# Mutating an antibody Fv against a Bdellovibrio protein

The target was the aldehyde-activating protein of Bdellovibrio bacteriovorus.

Target sequence: MKILKGSCHCKNIEVEVGIETDPANLQPRSCDCDFCVKHHAAYVSDPRGFLKIQYKSESLLGLYKQGTGTADFIFCQNCGILVGVIYKTPATIYGAVHSHILEANFQEEVTVSPKKLDKQAKTQRWEEVWFPDVMLGP

Starting Fv, numbered sequentially along each chain: VH: EVKLVESGGGLGQPGGSLRLSCATSGFFFHWTAMNWARQPPGKALEWLGFINIDNGIPTTEYSASVKGRFTISRDNSQGILYLQMNTLRAEDSATYYCARIDTYRDDYWGQGTSVTVSS VL: DVLMTQTPLSLPVSLGDQASISCRFSQSLLHSSGNNHLEWYLQKSGQSPKLLIYKASNRNSGVPDRFSGSGSGTDFTLKISRVEAEDLGVYYCFQLLETPFTFGGGTKLEIK

Predicted complex (target, then binder):
Amino acid sequence: MKILKGSCHCKNIEVEVGIETDPANLQPRSCDCDFCVKHHAAYVSDPRGFLKIQYKSESLLGLYKQGTGTADFIFCQNCGILVGVIYKTPATIYGAVHSHILEANFQEEVTVSPKKLDKQAKTQRWEEVWFPDVMLGP
Amino acid sequence: EVKLVESGGGLGQPGGSLRLSCATSGFFFHWTAMNWARQPPGKALEWLGFINIDNGIPTTEYSASVKGRFTISRDNSQGILYLQMNTLRAEDSATYYCARIDTYRDDYWGQGTSVTVSS
Amino acid sequence: DVLMTQTPLSLPVSLGDQASISCRFSQSLLHSSGNNHLEWYLQKSGQSPKLLIYKASNRNSGVPDRFSGSGSGTDFTLKISRVEAEDLGVYYCFQLLETPFTFGGGTKLEIK
Repeated sequence: MKILKGSCHCKNIEVEVGIETDPANLQPRSCDCDFCVKHHAAYVSDPRGFLKIQYKSESLLGLYKQGTGTADFIFCQNCGILVGVIYKTPATIYGAVHSHILEANFQEEVTVSPKKLDKQAKTQRWEEVWFPDVMLGP
Repeated sequence: EVKLVESGGGLGQPGGSLRLSCATSGFFFHWTAMNWARQPPGKALEWLGFINIDNGIPTTEYSASVKGRFTISRDNSQGILYLQMNTLRAEDSATYYCARIDTYRDDYWGQGTSVTVSS
Repeated sequence: DVLMTQTPLSLPVSLGDQASISCRFSQSLLHSSGNNHLEWYLQKSGQSPKLLIYKASNRNSGVPDRFSGSGSGTDFTLKISRVEAEDLGVYYCFQLLETPFTFGGGTKLEIK
């Protein structure tokens, strides 16, 4: 398992991910929805890995819902950097991290169109491809 | 350290009400899904329901045994989980637990609070 | 609802014996991620439940290696290779794939 680190610009939110796939072989997924296009956002995840999001205080962790309102986008409230996205179920938090905040070189991004999926298909895909071991804490 | 402490148990009457509290500390309660479970004396554990985190609208689910009679709520500013028990029945007599339950080893349980509903 | 059967309900042992506890479910607990959403708990007399095994086979921190979980899909087993006095109590399997989440009926591990 390889460990990658990253943060928002002001470092009030720091991330650590564990992935089984070599970053050089991993294609970040560039979402073509309006919100993600405005952010030039692309995401990485590994269903066999973990995502740790650590913040200095709860007030620095911003949330934004869009579309169906099913997932939460995570921002730093101080510097405004998009950190990632999470989807909460009763027993599991799934997540993906904004690839540009990670200290790693990835393959070329691939465009994906989650907006073409209904809610059930979208959440099923997240449960299959996102990090299923997500920890949020100070 | 993570702590979960239930309170509010005691004697109830059939048809009456009780409100249980679970004081929490040591974790990010605001975003954490929380559960209630119970155990009648000498019987198996029973999951009662959960309250999930959302952006201002709580999502709850209940077991069939308590649906419509019990309500789970939370106060995120104080870090307190609640169980409002209405229309009490003798079969509700049990030790009640609050719990943080996750598929990835993040499971914590309180010590429990006892509820006895007189017959 | 996910239905299940935990066996046996009572398991009398001598210290040092092997112990085996089984849970069977009406549907698969194998999530699309490749993980089974099945946990094992031990509840000692007068105490709250304590997590032993998560994802069917992963030992929780501090759990001795004499405990092992196995199985996938609908059939799961908890084994204790050599029972010690501290292992006595009631064991539960617990599914958390679909609501309502459900506990098994419990297995009381007790001295003969």

All structures and binding outcomes described here were computed, not measured.

## 1. Heavy-chain T103S

By the model's reckoning, the heavy-chain T103S variant was a weaker binder than the starting design, which remained the incumbent. The mutation removed a methyl group in CDR-H3 and kept the hydroxyl. Neither antibody could be placed reliably on the target, so contacts offered no explanation.

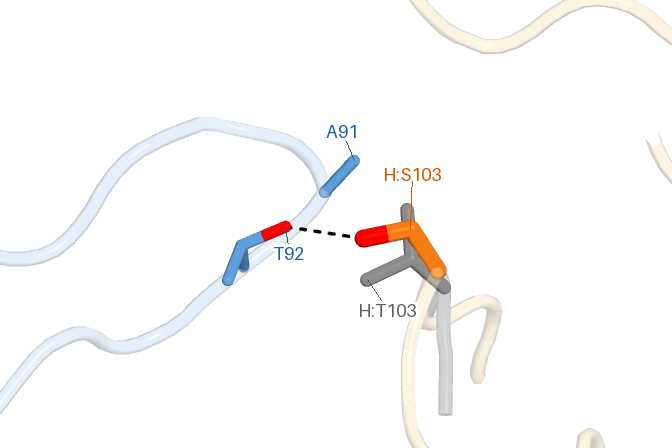
Heavy-chain T103S near target A91 and T92, with the old side chain in gray, the new one in orange and target residues in blue. Only one of the repeated predictions is pictured each time, with dashes for its possible hydrogen bonds; the text goes by what most predictions agree on, which may be fewer bonds.

## 2. Heavy-chain W31Y

Judged against the incumbent, heavy-chain W31Y conferred improved predicted binding and was kept. A credible binding mode now emerged. The CDR-H1 tyrosine lay against target D72, I86, K88 and I93 and hydrogen-bonded to D72 and the backbone of I86, while its own backbone bonded to K88. A smaller ring tipped with a hydroxyl probably suited this partly greasy, partly polar site better than tryptophan did.

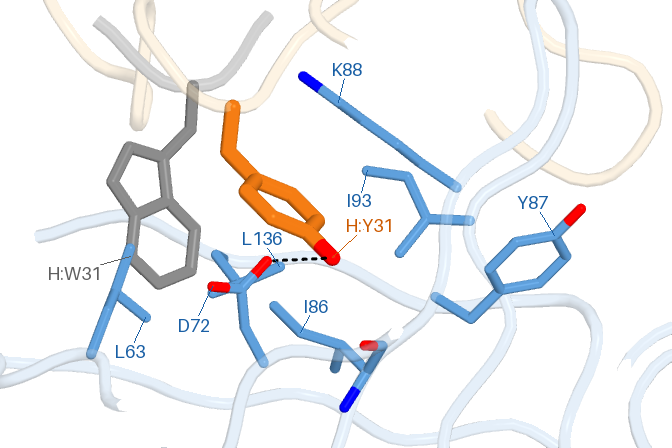
Heavy-chain W31Y among target L63, D72, I86, K88, I93 and L136.

## 3. Heavy-chain I53V

Heavy-chain I53V left the antibody a weaker predicted binder and was dropped. In CDR-H2, I53 had hydrogen-bonded through its backbone to target K88; with valine, the antibody's placement became uncertain. Valine offered the same backbone groups, so that contact did not explain the loss.

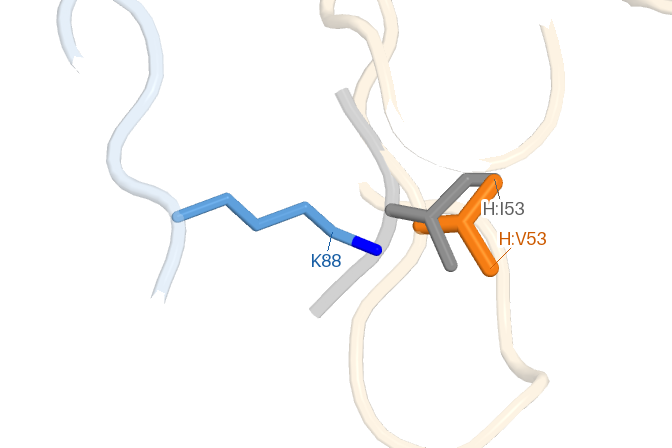
Heavy-chain I53V beside target K88.

## 4. Heavy-chain Y104E

The model rated the heavy-chain Y104E variant a far weaker binder than the incumbent, which stood. The CDR-H3 tyrosine had rested on target T92, P132 and D133, whereas the variant gave no trustworthy complex. Glutamate plausibly did harm twice, removing a broad packing surface and bringing a negative charge toward D133.

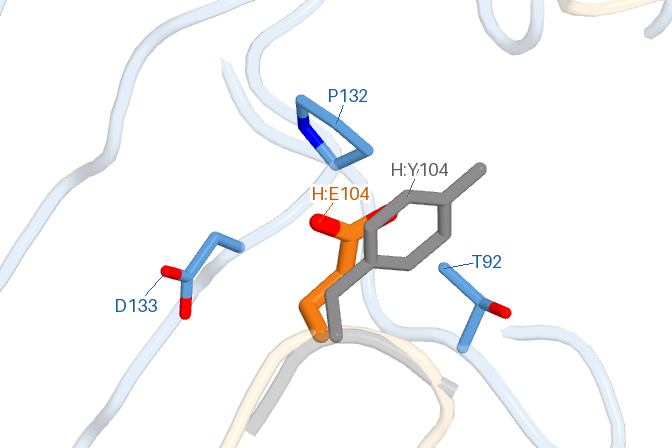
Heavy-chain Y104E, overlaid on the earlier design's pose, with target T92, P132 and D133.

## 5. Light-chain H31R

Relative to the incumbent, light-chain H31R improved computed binding and was carried forward. The CDR-L1 histidine had touched and hydrogen-bonded to E127, on a target helix. Arginine formed a salt bridge there, and its dependable positive charge likely made it the better partner. The antibody also shifted, moving heavy-chain F28 from target E58, L61 and L63 to K52, Q54 and M135, so the gain may not have been purely local.

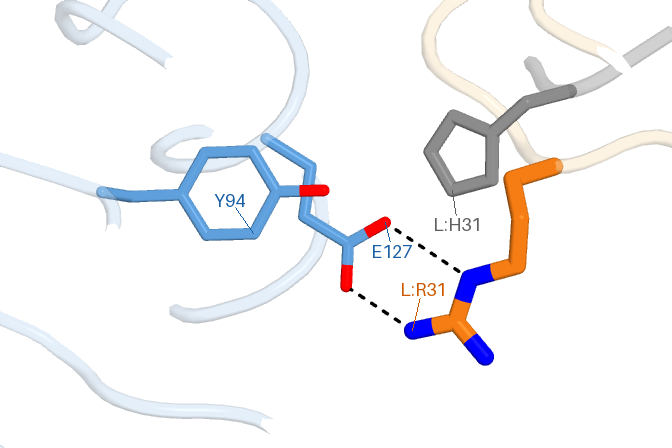
Light-chain H31R with target Y94 and E127.

## 6. Light-chain R31P

Light-chain R31P made the antibody a far weaker binder in the prediction, so arginine stayed. The salt bridge to target E127 was gone, and no dependable binding mode remained. Proline could not pair with the acid, and its rigid ring may also have distorted CDR-L1.

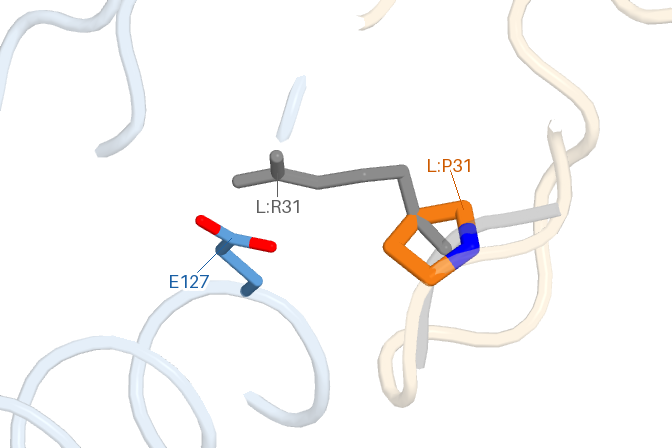
Light-chain R31P beside target E127.

## 7. Heavy-chain H30S + T32Y + light-chain S33D

As modelled, the heavy-chain H30S + T32Y + light-chain S33D variant was a stronger binder and became the incumbent. In CDR-H1, H30 had leaned on target E58 and P138, while serine only grazed K88. Heavy-chain T32 had lacked a lasting contact, but tyrosine reached target I93 and hydrogen-bonded to the backbone of L136. In CDR-L1, S33 had merely brushed target E127; aspartate sat against E127 and Y94 and hydrogen-bonded to the latter.

The antibody moved again, and heavy-chain F28 traded target K52, Q54 and M135 for Y55, E58 and L61. The new hydrogen bonds may have helped, but no single mutation could be credited.

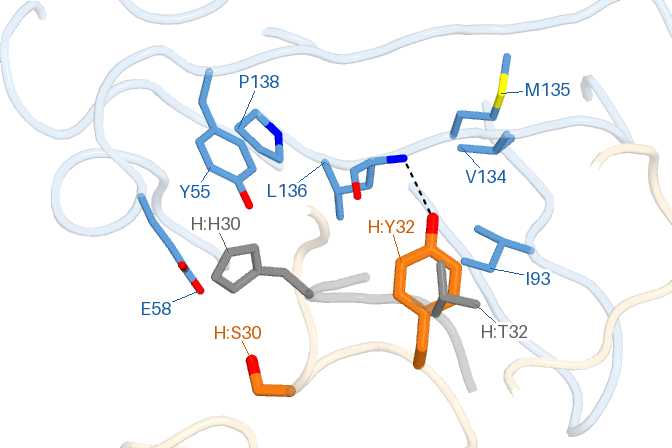
Heavy-chain H30S + T32Y with target Y55, E58, I93, L136 and P138.

## 8. Heavy-chain F28V + Y31W + Y104A

Compared with the incumbent, heavy-chain F28V + Y31W + Y104A diminished predicted binding and was discarded. In CDR-H1, valine still touched target Y55 and E58 but lost phenylalanine's contacts with L61, L63 and L136 and both backbone hydrogen bonds. Tryptophan packed broadly, including on target L61 and I74, yet lacked tyrosine's bonds to D72 and K88. In CDR-H3, alanine retained the contact with target D133.

Heavy-chain N52 and I53 also lost their bonds to target K88. Poorer anchoring of CDR-H1 was a plausible cause, although the mutations' effects could not be separated.

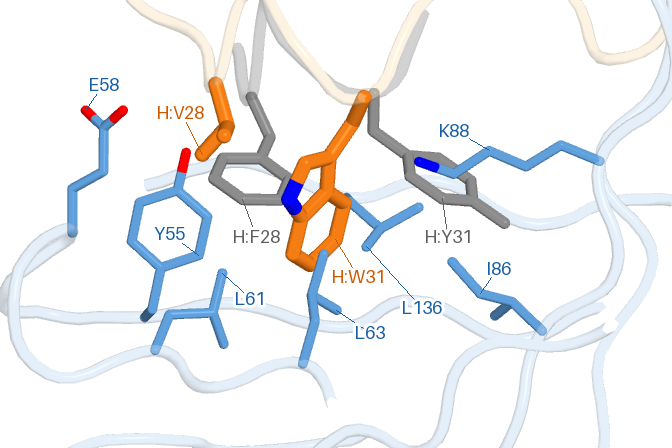
Heavy-chain F28V + Y31W among target Y55, E58, L61, L63, I86, K88 and L136.

## 9. Light-chain L96F

Light-chain L96F left a far weaker predicted binder and was not kept. Both side chains, in CDR-L3, contacted target A91. Elsewhere, heavy-chain A33 gained contact with target P90, and heavy-chain T103 exchanged packing on A91 for a hydrogen bond to its backbone. However, heavy-chain Y31 and N52 lost their bonds to target K88. The bulkier ring may have nudged the target's P90–A91 loop at the expense of those neighboring bonds.

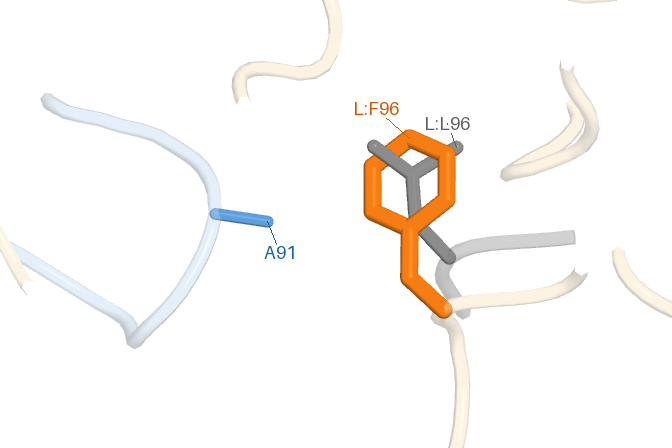
Light-chain L96F beside target A91.

## 10. Heavy-chain F28L

By the model's estimate, the heavy-chain F28L variant was about as good a binder as the incumbent, which was retained. Leucine preserved the backbone hydrogen bond to target Y55 and the packing against Y55, E58, L61 and L136, giving up L63 and the backbone bond to L136. This suggested that a sizeable hydrophobic side chain sufficed, aromatic or not.

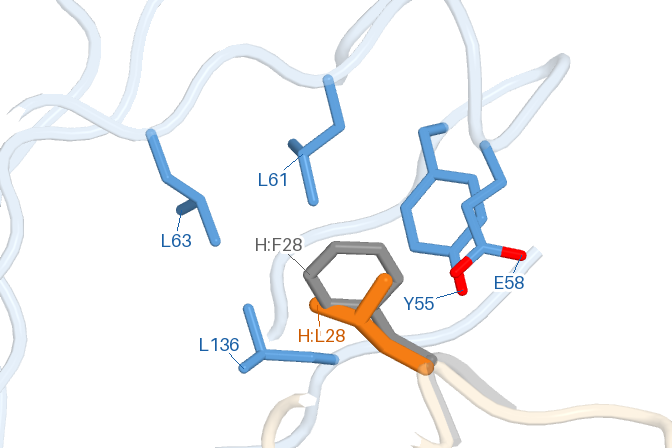
Heavy-chain F28L among target Y55, E58, L61, L63 and L136.

## 11. Light-chain R31S

Judged against the incumbent, light-chain R31S reduced computed binding and was set aside. Short, neutral serine only skimmed target Y94 and E127, where arginine had made its salt bridge to E127. Heavy-chain T103 also lost its packing on target A91. As with histidine and proline, the comparison pointed to the value of a positive charge here.

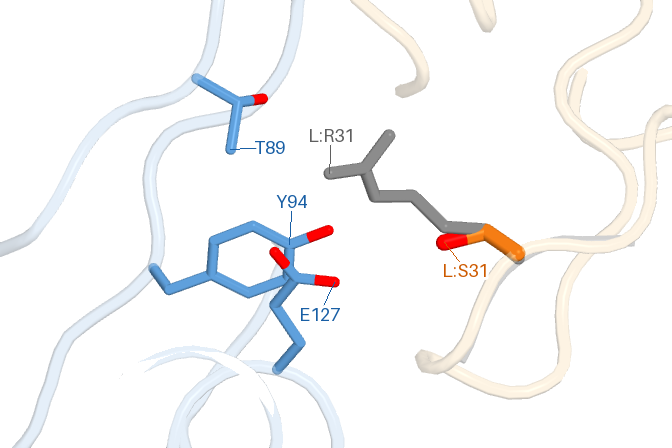
Light-chain R31S with target T89, Y94 and E127.

## 12. Heavy-chain F28E

Heavy-chain F28E produced a far weaker modelled binder and was rejected. Glutamate touched and hydrogen-bonded to target Y55, but abandoned L61, L63 and L136 and sat close to the likewise negative E58. Heavy-chain Y31 gained target L61 while losing its packing on D72, K88 and I93. Since leucine had been tolerated, charge repulsion and lost hydrophobic contact were likelier causes than the missing ring.

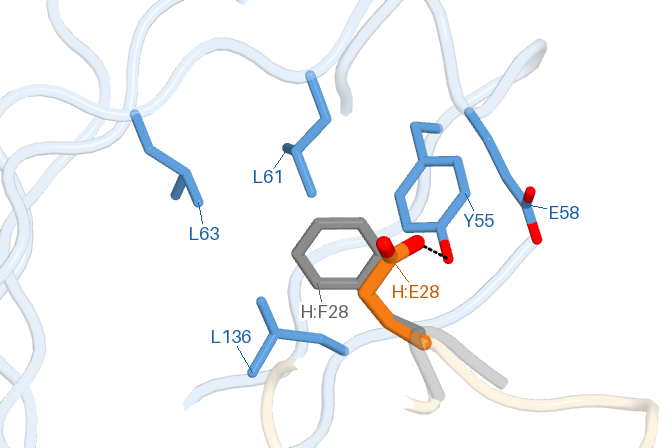
Heavy-chain F28E among target Y55, E58, L61, L63 and L136.

## 13. Heavy-chain R105P

The model reckoned the heavy-chain R105P variant a stronger binder, and it replaced the incumbent. Arginine had formed a salt bridge with target D133, which proline scarcely reached. Its CDR-H3 neighbors adjusted, however: D102 met target A91, T103 swapped packing on A91 for a hydrogen bond to its backbone, and Y104 gained target V134. Proline may have held the loop in a shape worth more than the salt bridge.

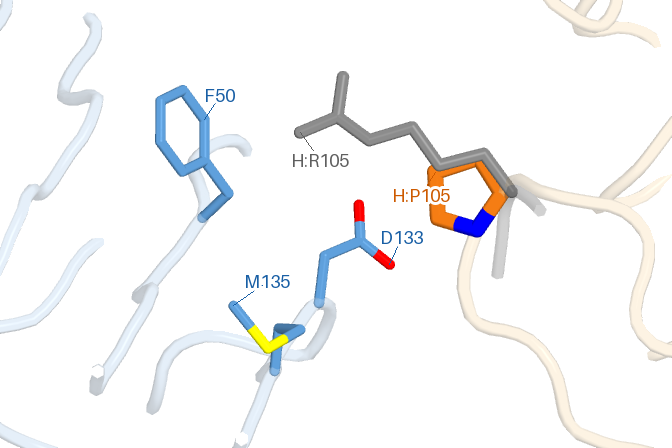
Heavy-chain R105P with target F50, D133 and M135.

## 14. Heavy-chain N55A + Y104F + light-chain H37P

Against the incumbent, heavy-chain N55A + Y104F + light-chain H37P greatly diminished predicted binding and was not adopted. In CDR-H2, alanine, like asparagine, only brushed the target around K65 and G69. In CDR-H3, phenylalanine kept tyrosine's contacts with target D133, V134 and M135. In CDR-L1, proline lost histidine's faint contacts with target T92 and Y94.

The larger changes lay elsewhere. Light-chain R31 exchanged its salt bridge to target E127 for a hydrogen bond to T92, light-chain F101 left target P90, and heavy-chain Y31 left target L63. Proline might have reshaped CDR-L1, but none of these mutations was tested alone.

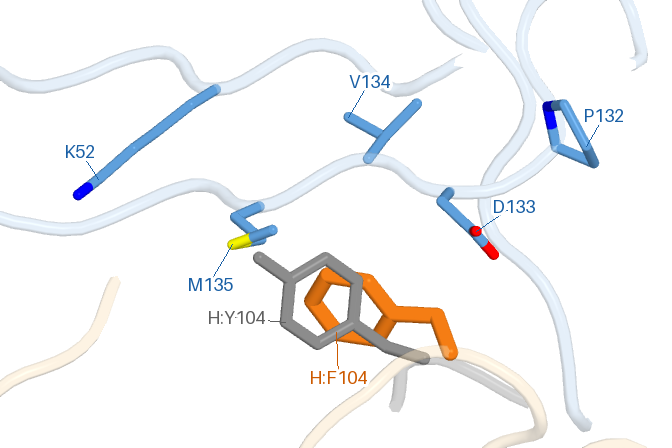
Heavy-chain Y104F with target K52, P132, D133, V134 and M135.

## The final design and what the predictions favored

Variant 13 was the best overall, with far better predicted binding than the start and a confidently modelled interface. It carried heavy-chain H30S + W31Y + T32Y + R105P and light-chain H31R + S33D.

Final Fv: VH: EVKLVESGGGLGQPGGSLRLSCATSGFFFSYYAMNWARQPPGKALEWLGFINIDNGIPTTEYSASVKGRFTISRDNSQGILYLQMNTLRAEDSATYYCARIDTYPDDYWGQGTSVTVSS VL: DVLMTQTPLSLPVSLGDQASISCRFSQSLLRSDGNNHLEWYLQKSGQSPKLLIYKASNRNSGVPDRFSGSGSGTDFTLKISRVEAEDLGVYYCFQLLETPFTFGGGTKLEIK

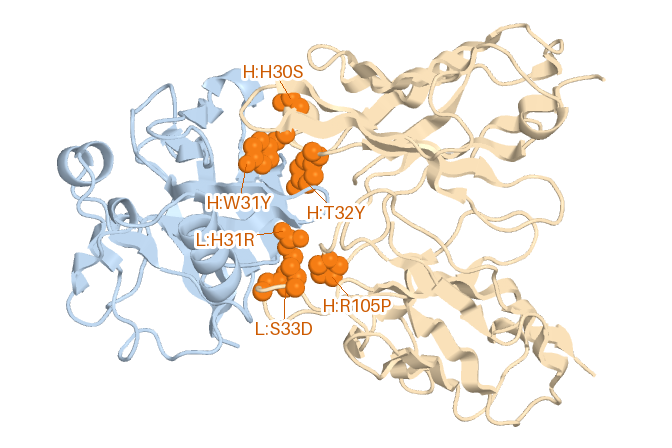
The whole final complex, with the target in pale blue, the antibody in pale orange and side chains that differ from the start as orange spheres.

On the heavy chain, the predictions favored a large hydrophobic residue at 28, phenylalanine or leucine, against target Y55, L61 and L136. They preferred tyrosine at 31, combining packing with hydrogen bonds to target D72 and K88. Heavy-chain Y32 extended this patch, although it was only tested in combination. In CDR-H3, they favored T103 against target A91 and T92, Y104 across target D133 to M135, and proline at 105.

On the light chain, they favored arginine at 31 to pair with target E127, supported by light-chain S32 and D33, while light-chain K55 paired with target D133. Light-chain L96 and F101, with heavy-chain F50, cradled the target's P90–A91 loop.

The predictions disfavored glutamate at heavy-chain 28 or 104, both near target acids, along with phenylalanine at light-chain 96 and the loss of light-chain R31. Even trimming heavy-chain I53 or T103 was unfavorable, as were variants that broke hydrogen bonds to target K88 from both heavy-chain 31 and N52. Proline depended on its setting: it was favored at heavy-chain 105, but both variants that placed it in CDR-L1 were predicted to bind far more weakly.